# Side-chain substitutions in a minibinder against a fungal NTF2-related export protein

Target, a fungal NTF2-related export protein: MANSLKEHVDTSSKGADAFVGIYYQLFDTQRPVLNRVYRDTSAILWNGNAFNGIGPFSEFYNKLSSSEHTVNAYDCHPLPTSTAPGTPGSMILNVSGTVKYSNESSARHFSQSFILSPDPTNGSFYVWSDCFRFV

Starting minibinder, 86 residues: SIEEGMSEAELLERSMRLVARLEGDIGSQELLEELVRAYGAFAKKRGSALSPAISTFLYIALDAPDLAFKRVVARQVREDLEEAAQ

Structure prediction before any mutation:
């Protein structure tokens, strides 16, 4: 199979489908294991609040009330090879939707951007960057 | 390491066999560990985003006690491998 930009975009779309389909399910139903998709080096911004790596971020999100995310739309695109993080196979993933917290009466709209990078040791992705905001 | 010496096609076949066995014995930690290694190596050789995305959640399944979650991820692996085999 020849590698082309169209094939890479098509494959990234399927990768994004898989990631989005499972990530929010983990957040909502298996939140303690969610930390495994992040690293100590992950750059995390949550409603303008910066977290240095997964340790402080997981401490924060484990205190949030139970949640139900609904994904409304997402797009993905592979990163050009000349960009940070500089690892071939990285992709940007933009998600919009709503999240309902059990201690609140109505859902909130959110926008979330990920940069996913391959882990060179195990053939999986990790979250290189995560920007989340209520909108 | 044994996976390092295999071709992409060999890893595909090995992963297909392992996921079929795992779906028949979803609680088997040994089969899950074997599949993580084989499918992870397949993902590295394939050079696309799909297999690494699925491999992410297969790797997490090692620590997840929920068999329903393991079934969901195993199904995703099988569907990816079937499509890759076409």
């Amino acid at each position: 199979m020849a590698n082309s930009l169209k094939e890479h975009v098509d494959t990234s779309s399927k990768g994004a489908d898989a990631f989005v389909g499972i990530y929010y399910q983990l957040f909502d139903t298996q939140r303690p294991v969610l930390n495994r998709v992040y690293r100590d080096t992950s750059a995390i911004l949550w409603n303008g609040n910066a977290f240095n790596g997964i340790g402080p971020f997981s401490e924060f999100y484990n205190k949030l009330s139970s949640s139900e995310h609904t994904v409304n739309a997402y797009d993905c695109h592979p990163l050009p090879t000349s960009t940070a993080p500089g690892t071939p196979g990285s992709m940007i993933l933009n998600v919009s939707g709503t999240v309902k917290y059990s201690n609140e009466s109505s859902a909130r709209h959110f926008s979330q951007s990920f940069i996913l990078s391959p882990d060179p040791t195990n053939g999986s992705f990790y979250v290189w960057s995560d920007c989340f905001r209520f909108v | 390491s044994i996976e390092e010496g295999m071709s992409e096609a060999e890893l595909l076949e090995r992963s297909m066999r392992l996921v079929a066995r795992l779906e028949g014995d979803i609680g088997s930690q040994e089969l899950l560990e074997e599949l993580v290694r084989a499918y992870g190596a397949f993902a590295k050789k394939r050079g696309s985003a799909l297999s690494p995305a699925i491999s992410t959640f297969l790797y997490i399944a090692l620590d997840a006690p929920d068999l329903a979650f393991k079934r969901v991820v195993a199904r995703q692996v099988r569907e990816d491998l079937e499509e890759a085999a076409q």

The site on the target combines a largely nonpolar helical surface (G15, A18, F19, I22, L26, V33, V37), the strand residues P118 and F125, and a loop from P120 to S124. Target K14 and R36 add positive charge.

The starting binder lays helix 3, including A49 through D63, across this site. From helix 2, binder K44 hydrogen-bonds to the backbone of target P120. On helix 4, binder F69 rests against target I22 and L26, and binder E83 forms a salt bridge with target K14.

Every structure and binding outcome here comes from computation, not experiment. Each candidate carries substitutions in the binder and is compared with the current lead, initially the starting design.

## 1. A49R

A49R is predicted to be neutral and is not kept. Alanine, on helix 3, touches only target F125. Arginine also reaches target T11, S12 and M91, and hydrogen-bonds to S12 and the G89 backbone. The cost of ordering and desolvating a long, charged side chain may cancel these additions.

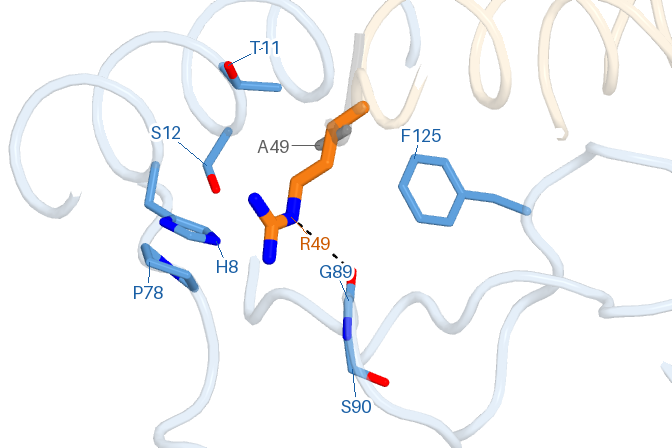
A49R, with the old side chain in gray, the new one in orange, and target residues including T11, S12, G89 and F125 in blue. In every panel, a dashed line is a polar contact in that particular model; a bond that most other predictions lack is treated as absent in the text.

## 2. S48M/Y59L

Computed binding holds about level with S48M/Y59L, so the current lead stays. Binder loop residue S48 only grazes target T11, whereas methionine lies against target P118 and G123. On helix 3, leucine gives up the tyrosine's packing with target R36, and binder K44 loses its hydrogen bond to target P120. These changes may offset one another.

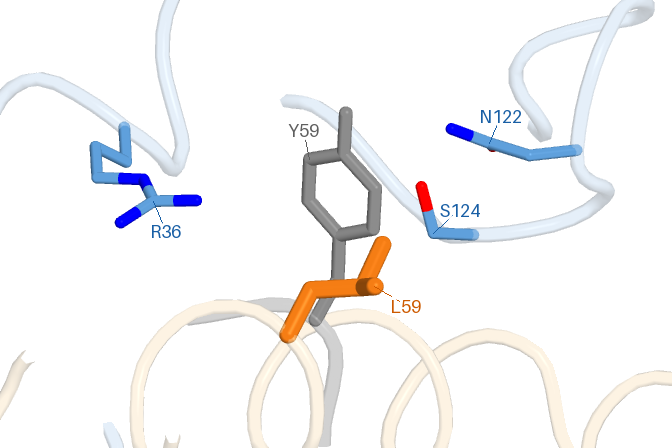
Y59L beside target R36, N122 and S124.

## 3. P52L/T56A

P52L/T56A gives a predicted loss. In the current lead, both helix 3 residues hydrogen-bond to the backbone of target F125, with P52 doing so through its own backbone. The candidate cannot be placed reliably, so its contacts are unknown. Removing the threonine hydroxyl is a plausible cost, but neither substitution is isolated.

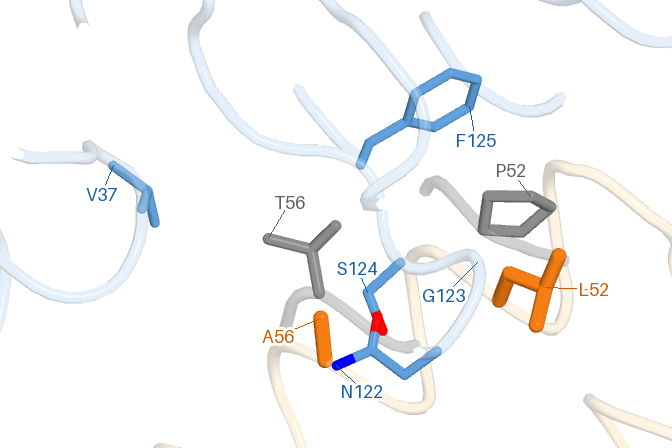
P52L/T56A near target V37, S124 and F125.

## 4. T56Y/Y59S

T56Y/Y59S comes out behind in the prediction. A bulky ring replaces the threonine that bonds to target F125, and a small serine replaces the tyrosine lying against target R36. Crowding at 56 or lost packing at 59 could contribute, though the modelled complex is too uncertain to tell.

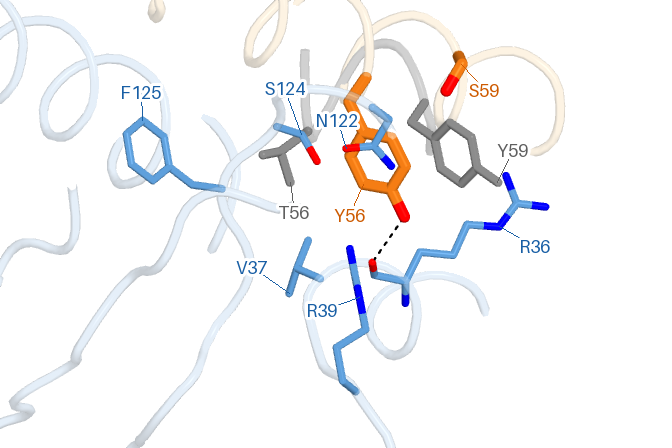
T56Y/Y59S with target R36, V37, S124 and F125.

## 5. F69R/E83D

With F69R/E83D, computed binding goes down sharply. Both positions lie on helix 4. Arginine brings a charge to where phenylalanine covers the nonpolar target I22 and L26, while aspartate shortens the side chain that pairs with target K14. Either could be costly, and no dependable binding geometry emerges to distinguish them.

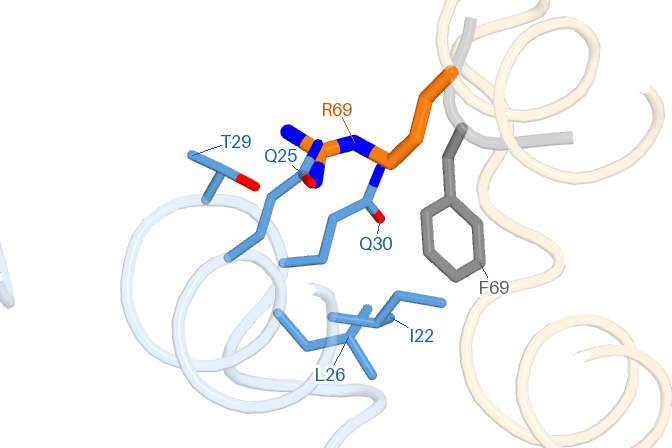
F69R, laid onto the earlier design's pose, near target I22, L26 and Q30.

## 6. D66L

D66L is predicted to be harmful, and the starting design remains the current lead. This binder loop aspartate only brushes target Q30, and the leucine variant has no trustworthy placement. The contacts do not explain the loss.

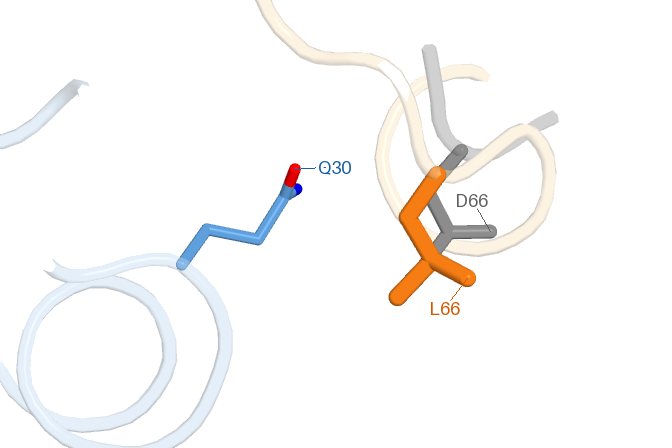
D66L next to target Q30.

## 7. P52R

P52R brings a large predicted gain and becomes the current lead. Proline sits against target S124 and F125. Arginine keeps the F125 packing and extends to target P118, although the backbone hydrogen bond to F125 drops out. A longer side chain may cover this patch better, and removing proline may also relieve strain in helix 3.

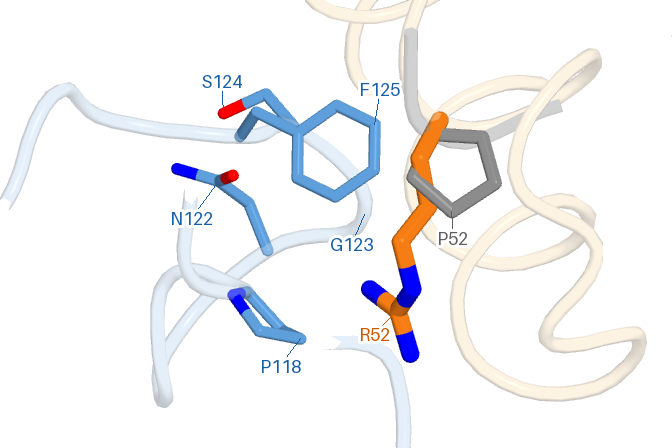
P52R among target P118, G123, S124 and F125.

## 8. T56Q

T56Q is predicted to be strongly deleterious. Threonine's hydrogen bond to the target F125 backbone gives way to one between glutamine and the target R36 backbone, with packing against V37, S124 and F125. Binder A53 loses touch with target F125, while binder R52 and S55 gain hydrogen bonds. One reading is that a longer polar side chain fits poorly here, whatever bonds form around it.

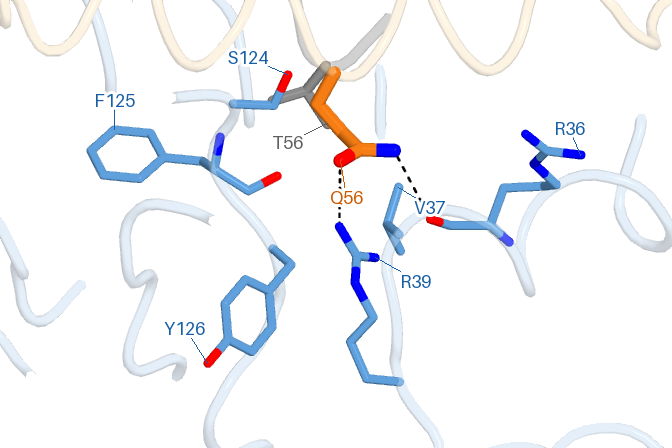
T56Q with target R36, V37, S124 and F125.

## 9. R52Y

R52Y leaves computed binding essentially unchanged, and arginine is retained. Tyrosine keeps the contacts with target P118 and F125 and adds P88, G123 and S124. That a neutral ring serves about as well suggests that reach across this patch matters more than positive charge.

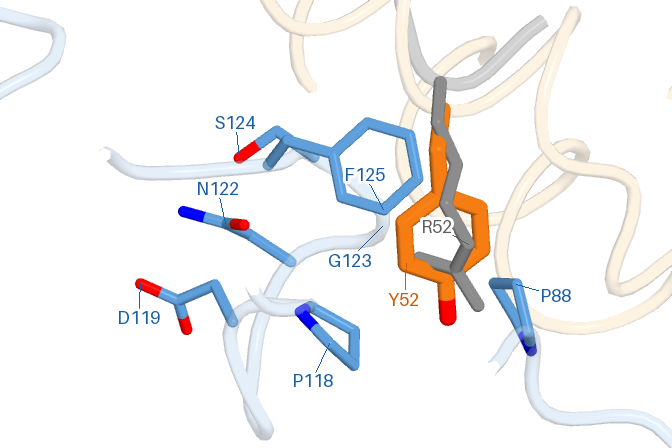
R52Y near target P88, P118, S124 and F125.

## 10. I60Q

Computed binding goes down with I60Q. Isoleucine, on helix 3, nestles against target L26 and V33. Glutamine keeps L26 but trades V33 for target R36 and V37. A polar amide is probably a poor match for this nonpolar patch, where it would have to shed water with no new hydrogen bond in return.

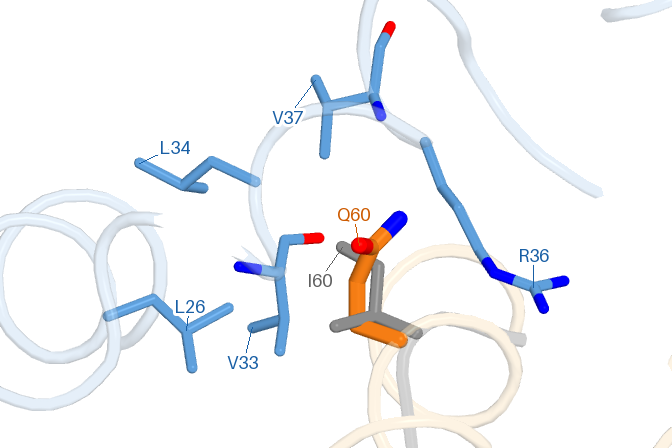
I60Q among target L26, V33, R36 and V37.

## 11. Y59I/Q76M

Y59I/Q76M comes out ahead in the prediction, and both substitutions join R52 in the current lead. Isoleucine at 59 maintains the contact with target R36. On helix 4, glutamine at 76 scarcely reaches target I22, whereas methionine settles against it. Added nonpolar packing is a reasonable explanation, but neither substitution is tested alone, so the credit belongs to the pair.

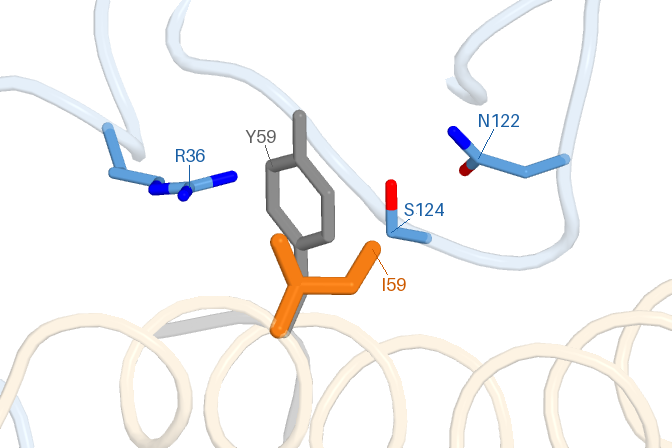
Y59I beside target R36, N122 and S124.

## 12. S51E/T56Y

S51E/T56Y produces a large predicted loss. Binder S51, on helix 3, makes only glancing contact with target G123, while T56 bonds to the target F125 backbone. The candidate's position on the target is uncertain. Both candidates containing T56Y fall behind, which suggests that the ring is too bulky, although each carries another substitution.

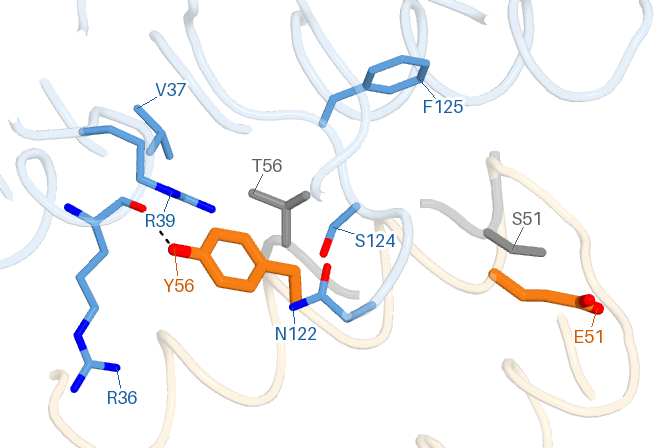
S51E/T56Y with target R36, V37, N122, S124 and F125.

## 13. T56M

T56M is predicted to be harmless but is not carried forward. Methionine gives up the hydrogen bond to target F125 and instead fits against target F19, V37 and F125. Binder R52 gains a backbone bond to F125, and binder I59 loses contact with target R36. Flexible nonpolar packing can apparently stand in for the threonine bond, whereas the similarly sized but polar glutamine cannot.

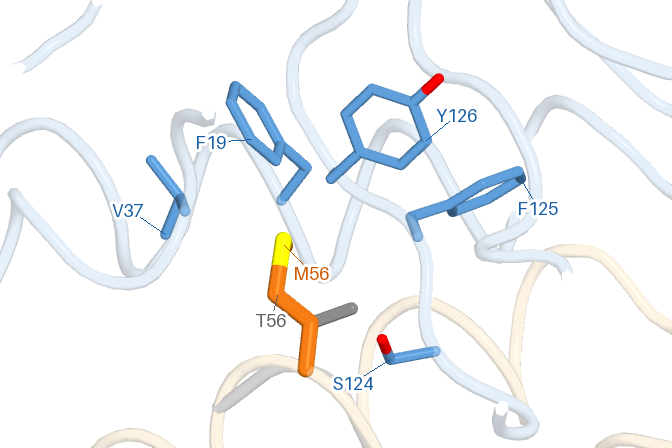
T56M near target F19, V37 and F125.

## 14. L50I/A53L

L50I/A53L comes out far behind in the prediction. On helix 3, residue 50 still touches target K14, and leucine at 53 keeps target G15 and F125 while adding F19. The contacts alone do not account for the drop. An alanine facing a glycine lets helices approach closely, so leucine may wedge them apart, but β-branching at 50 could also contribute.

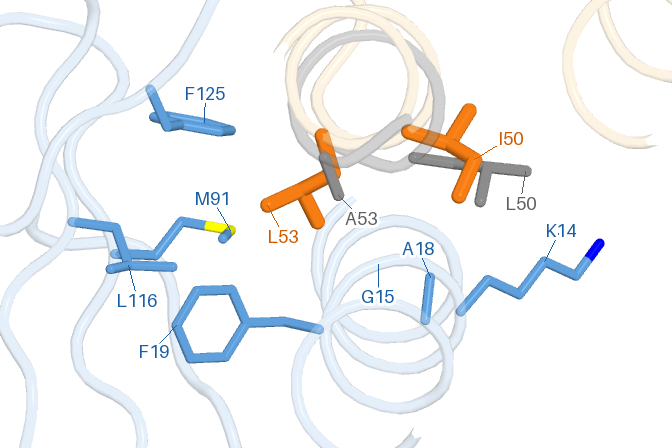
L50I/A53L with target K14, G15, F19 and F125.

## 15. R52P

R52P, which restores the starting residue, sends computed binding steeply down. Arginine in the current lead spans target P118, G123, S124 and F125, while proline reaches only S124 and F125. The backbone hydrogen bond between binder G40 and target G123 also disappears. This mirrors candidate 7 and supports a preference for a longer side chain at 52.

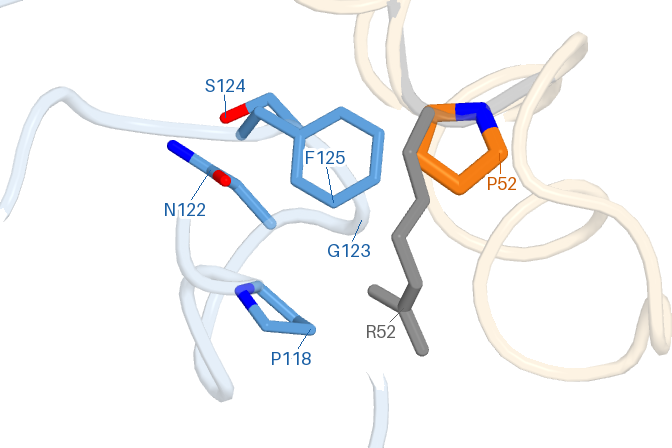
R52P among target P118, G123, S124 and F125.

## 16. A49Y/R52S

A49Y/R52S is predicted to be deleterious. Tyrosine at 49 spreads beyond target F125 to H8, T11, S12, P88, G89 and M91, and bonds to the G89 backbone. Serine at 52 keeps target F125 and bonds to the G123 backbone, but loses P118 and S124. Shortening residue 52 would fit the other results there as a cause, though a cost from the tyrosine cannot be excluded.

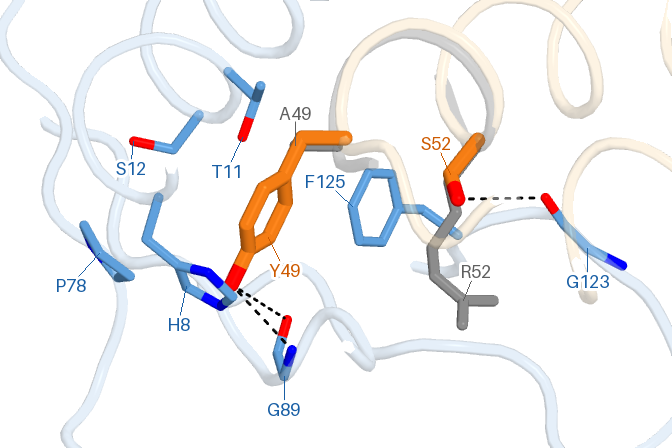
A49Y/R52S near target H8, T11, S12, G89, G123 and F125.

## 17. F57T

F57T makes little difference to computed binding, and phenylalanine stays. Its ring, on helix 3, contacts target F19, I22, Y23 and L26, whereas threonine touches only I22. Binder I59 also loses contact with target R36. The contacts do not explain why so much packing is dispensable.

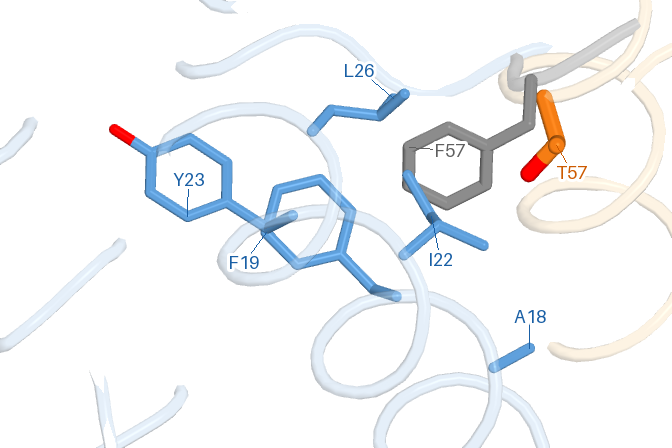
F57T with target F19, I22, Y23 and L26.

## 18. I60V

Computed binding goes up with I60V, which is carried forward. Valine keeps the contact with target V33 and lets go of L26. Taken with I60Q, this suggests that the position suits a compact nonpolar side chain directed at V33. The smaller residue may let helix 3 seat more comfortably, though the contacts do not establish that.

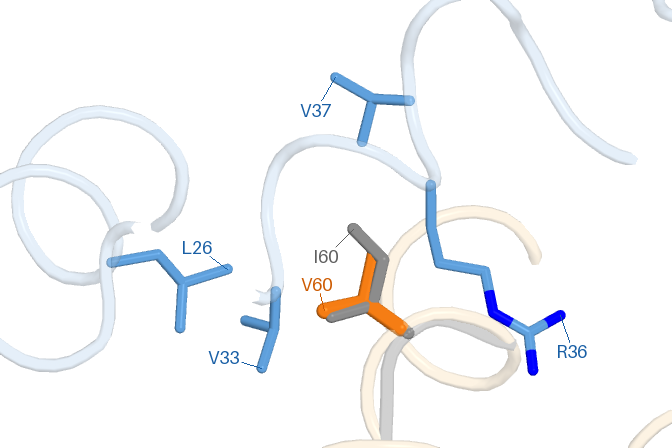
I60V among target L26, V33, R36 and V37.

## The final design

The best design overall is candidate 18, which carries P52R/Y59I/I60V/Q76M. It shows a large predicted gain over the start, and its interface is modelled with confidence.

Final sequence: SIEEGMSEAELLERSMRLVARLEGDIGSQELLEELVRAYGAFAKKRGSALSRAISTFLIVALDAPDLAFKRVVARMVREDLEEAAQ

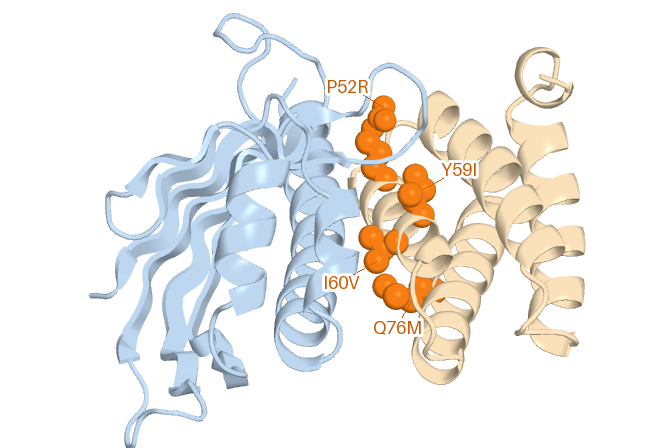
The whole final complex, with the target in pale blue, the binder in pale orange, and side chains that differ from the start as orange spheres.

## What this target wants from a binder

The predictions favor an interface carried by binder helix 3, with positions 49, 52, 53 and 56 gathered around target F125. The clearest preference is at 52, for a large side chain that also reaches target P118, either arginine or tyrosine. Position 56 suits threonine, which bonds to the F125 backbone, or the flexible, nonpolar methionine. At 60, valine against target V33 is preferred to isoleucine. Alanine appears sufficient at 49 and is the safer choice at 53, opposite target G15.

Around this core, the favored design covers target I22 and its neighbors with the nonpolar binder residues F57, F69 and M76, although 57 tolerates threonine and M76 is supported only together with I59. Binder I59, L62 and D63 meet target R36, with D63 supplying a salt bridge, while binder G40 and K44 hydrogen-bond to the backbone of the target loop.

The predictions disfavor proline at binder position 52, glutamine at 56 or 60, and leucine at 66. T56Y, A53L, F69R and R52S also warrant caution, with evidence from paired substitutions only. Additional contacts do not by themselves raise computed binding, so the better guide is how well each side chain's size and polarity match the patch it faces.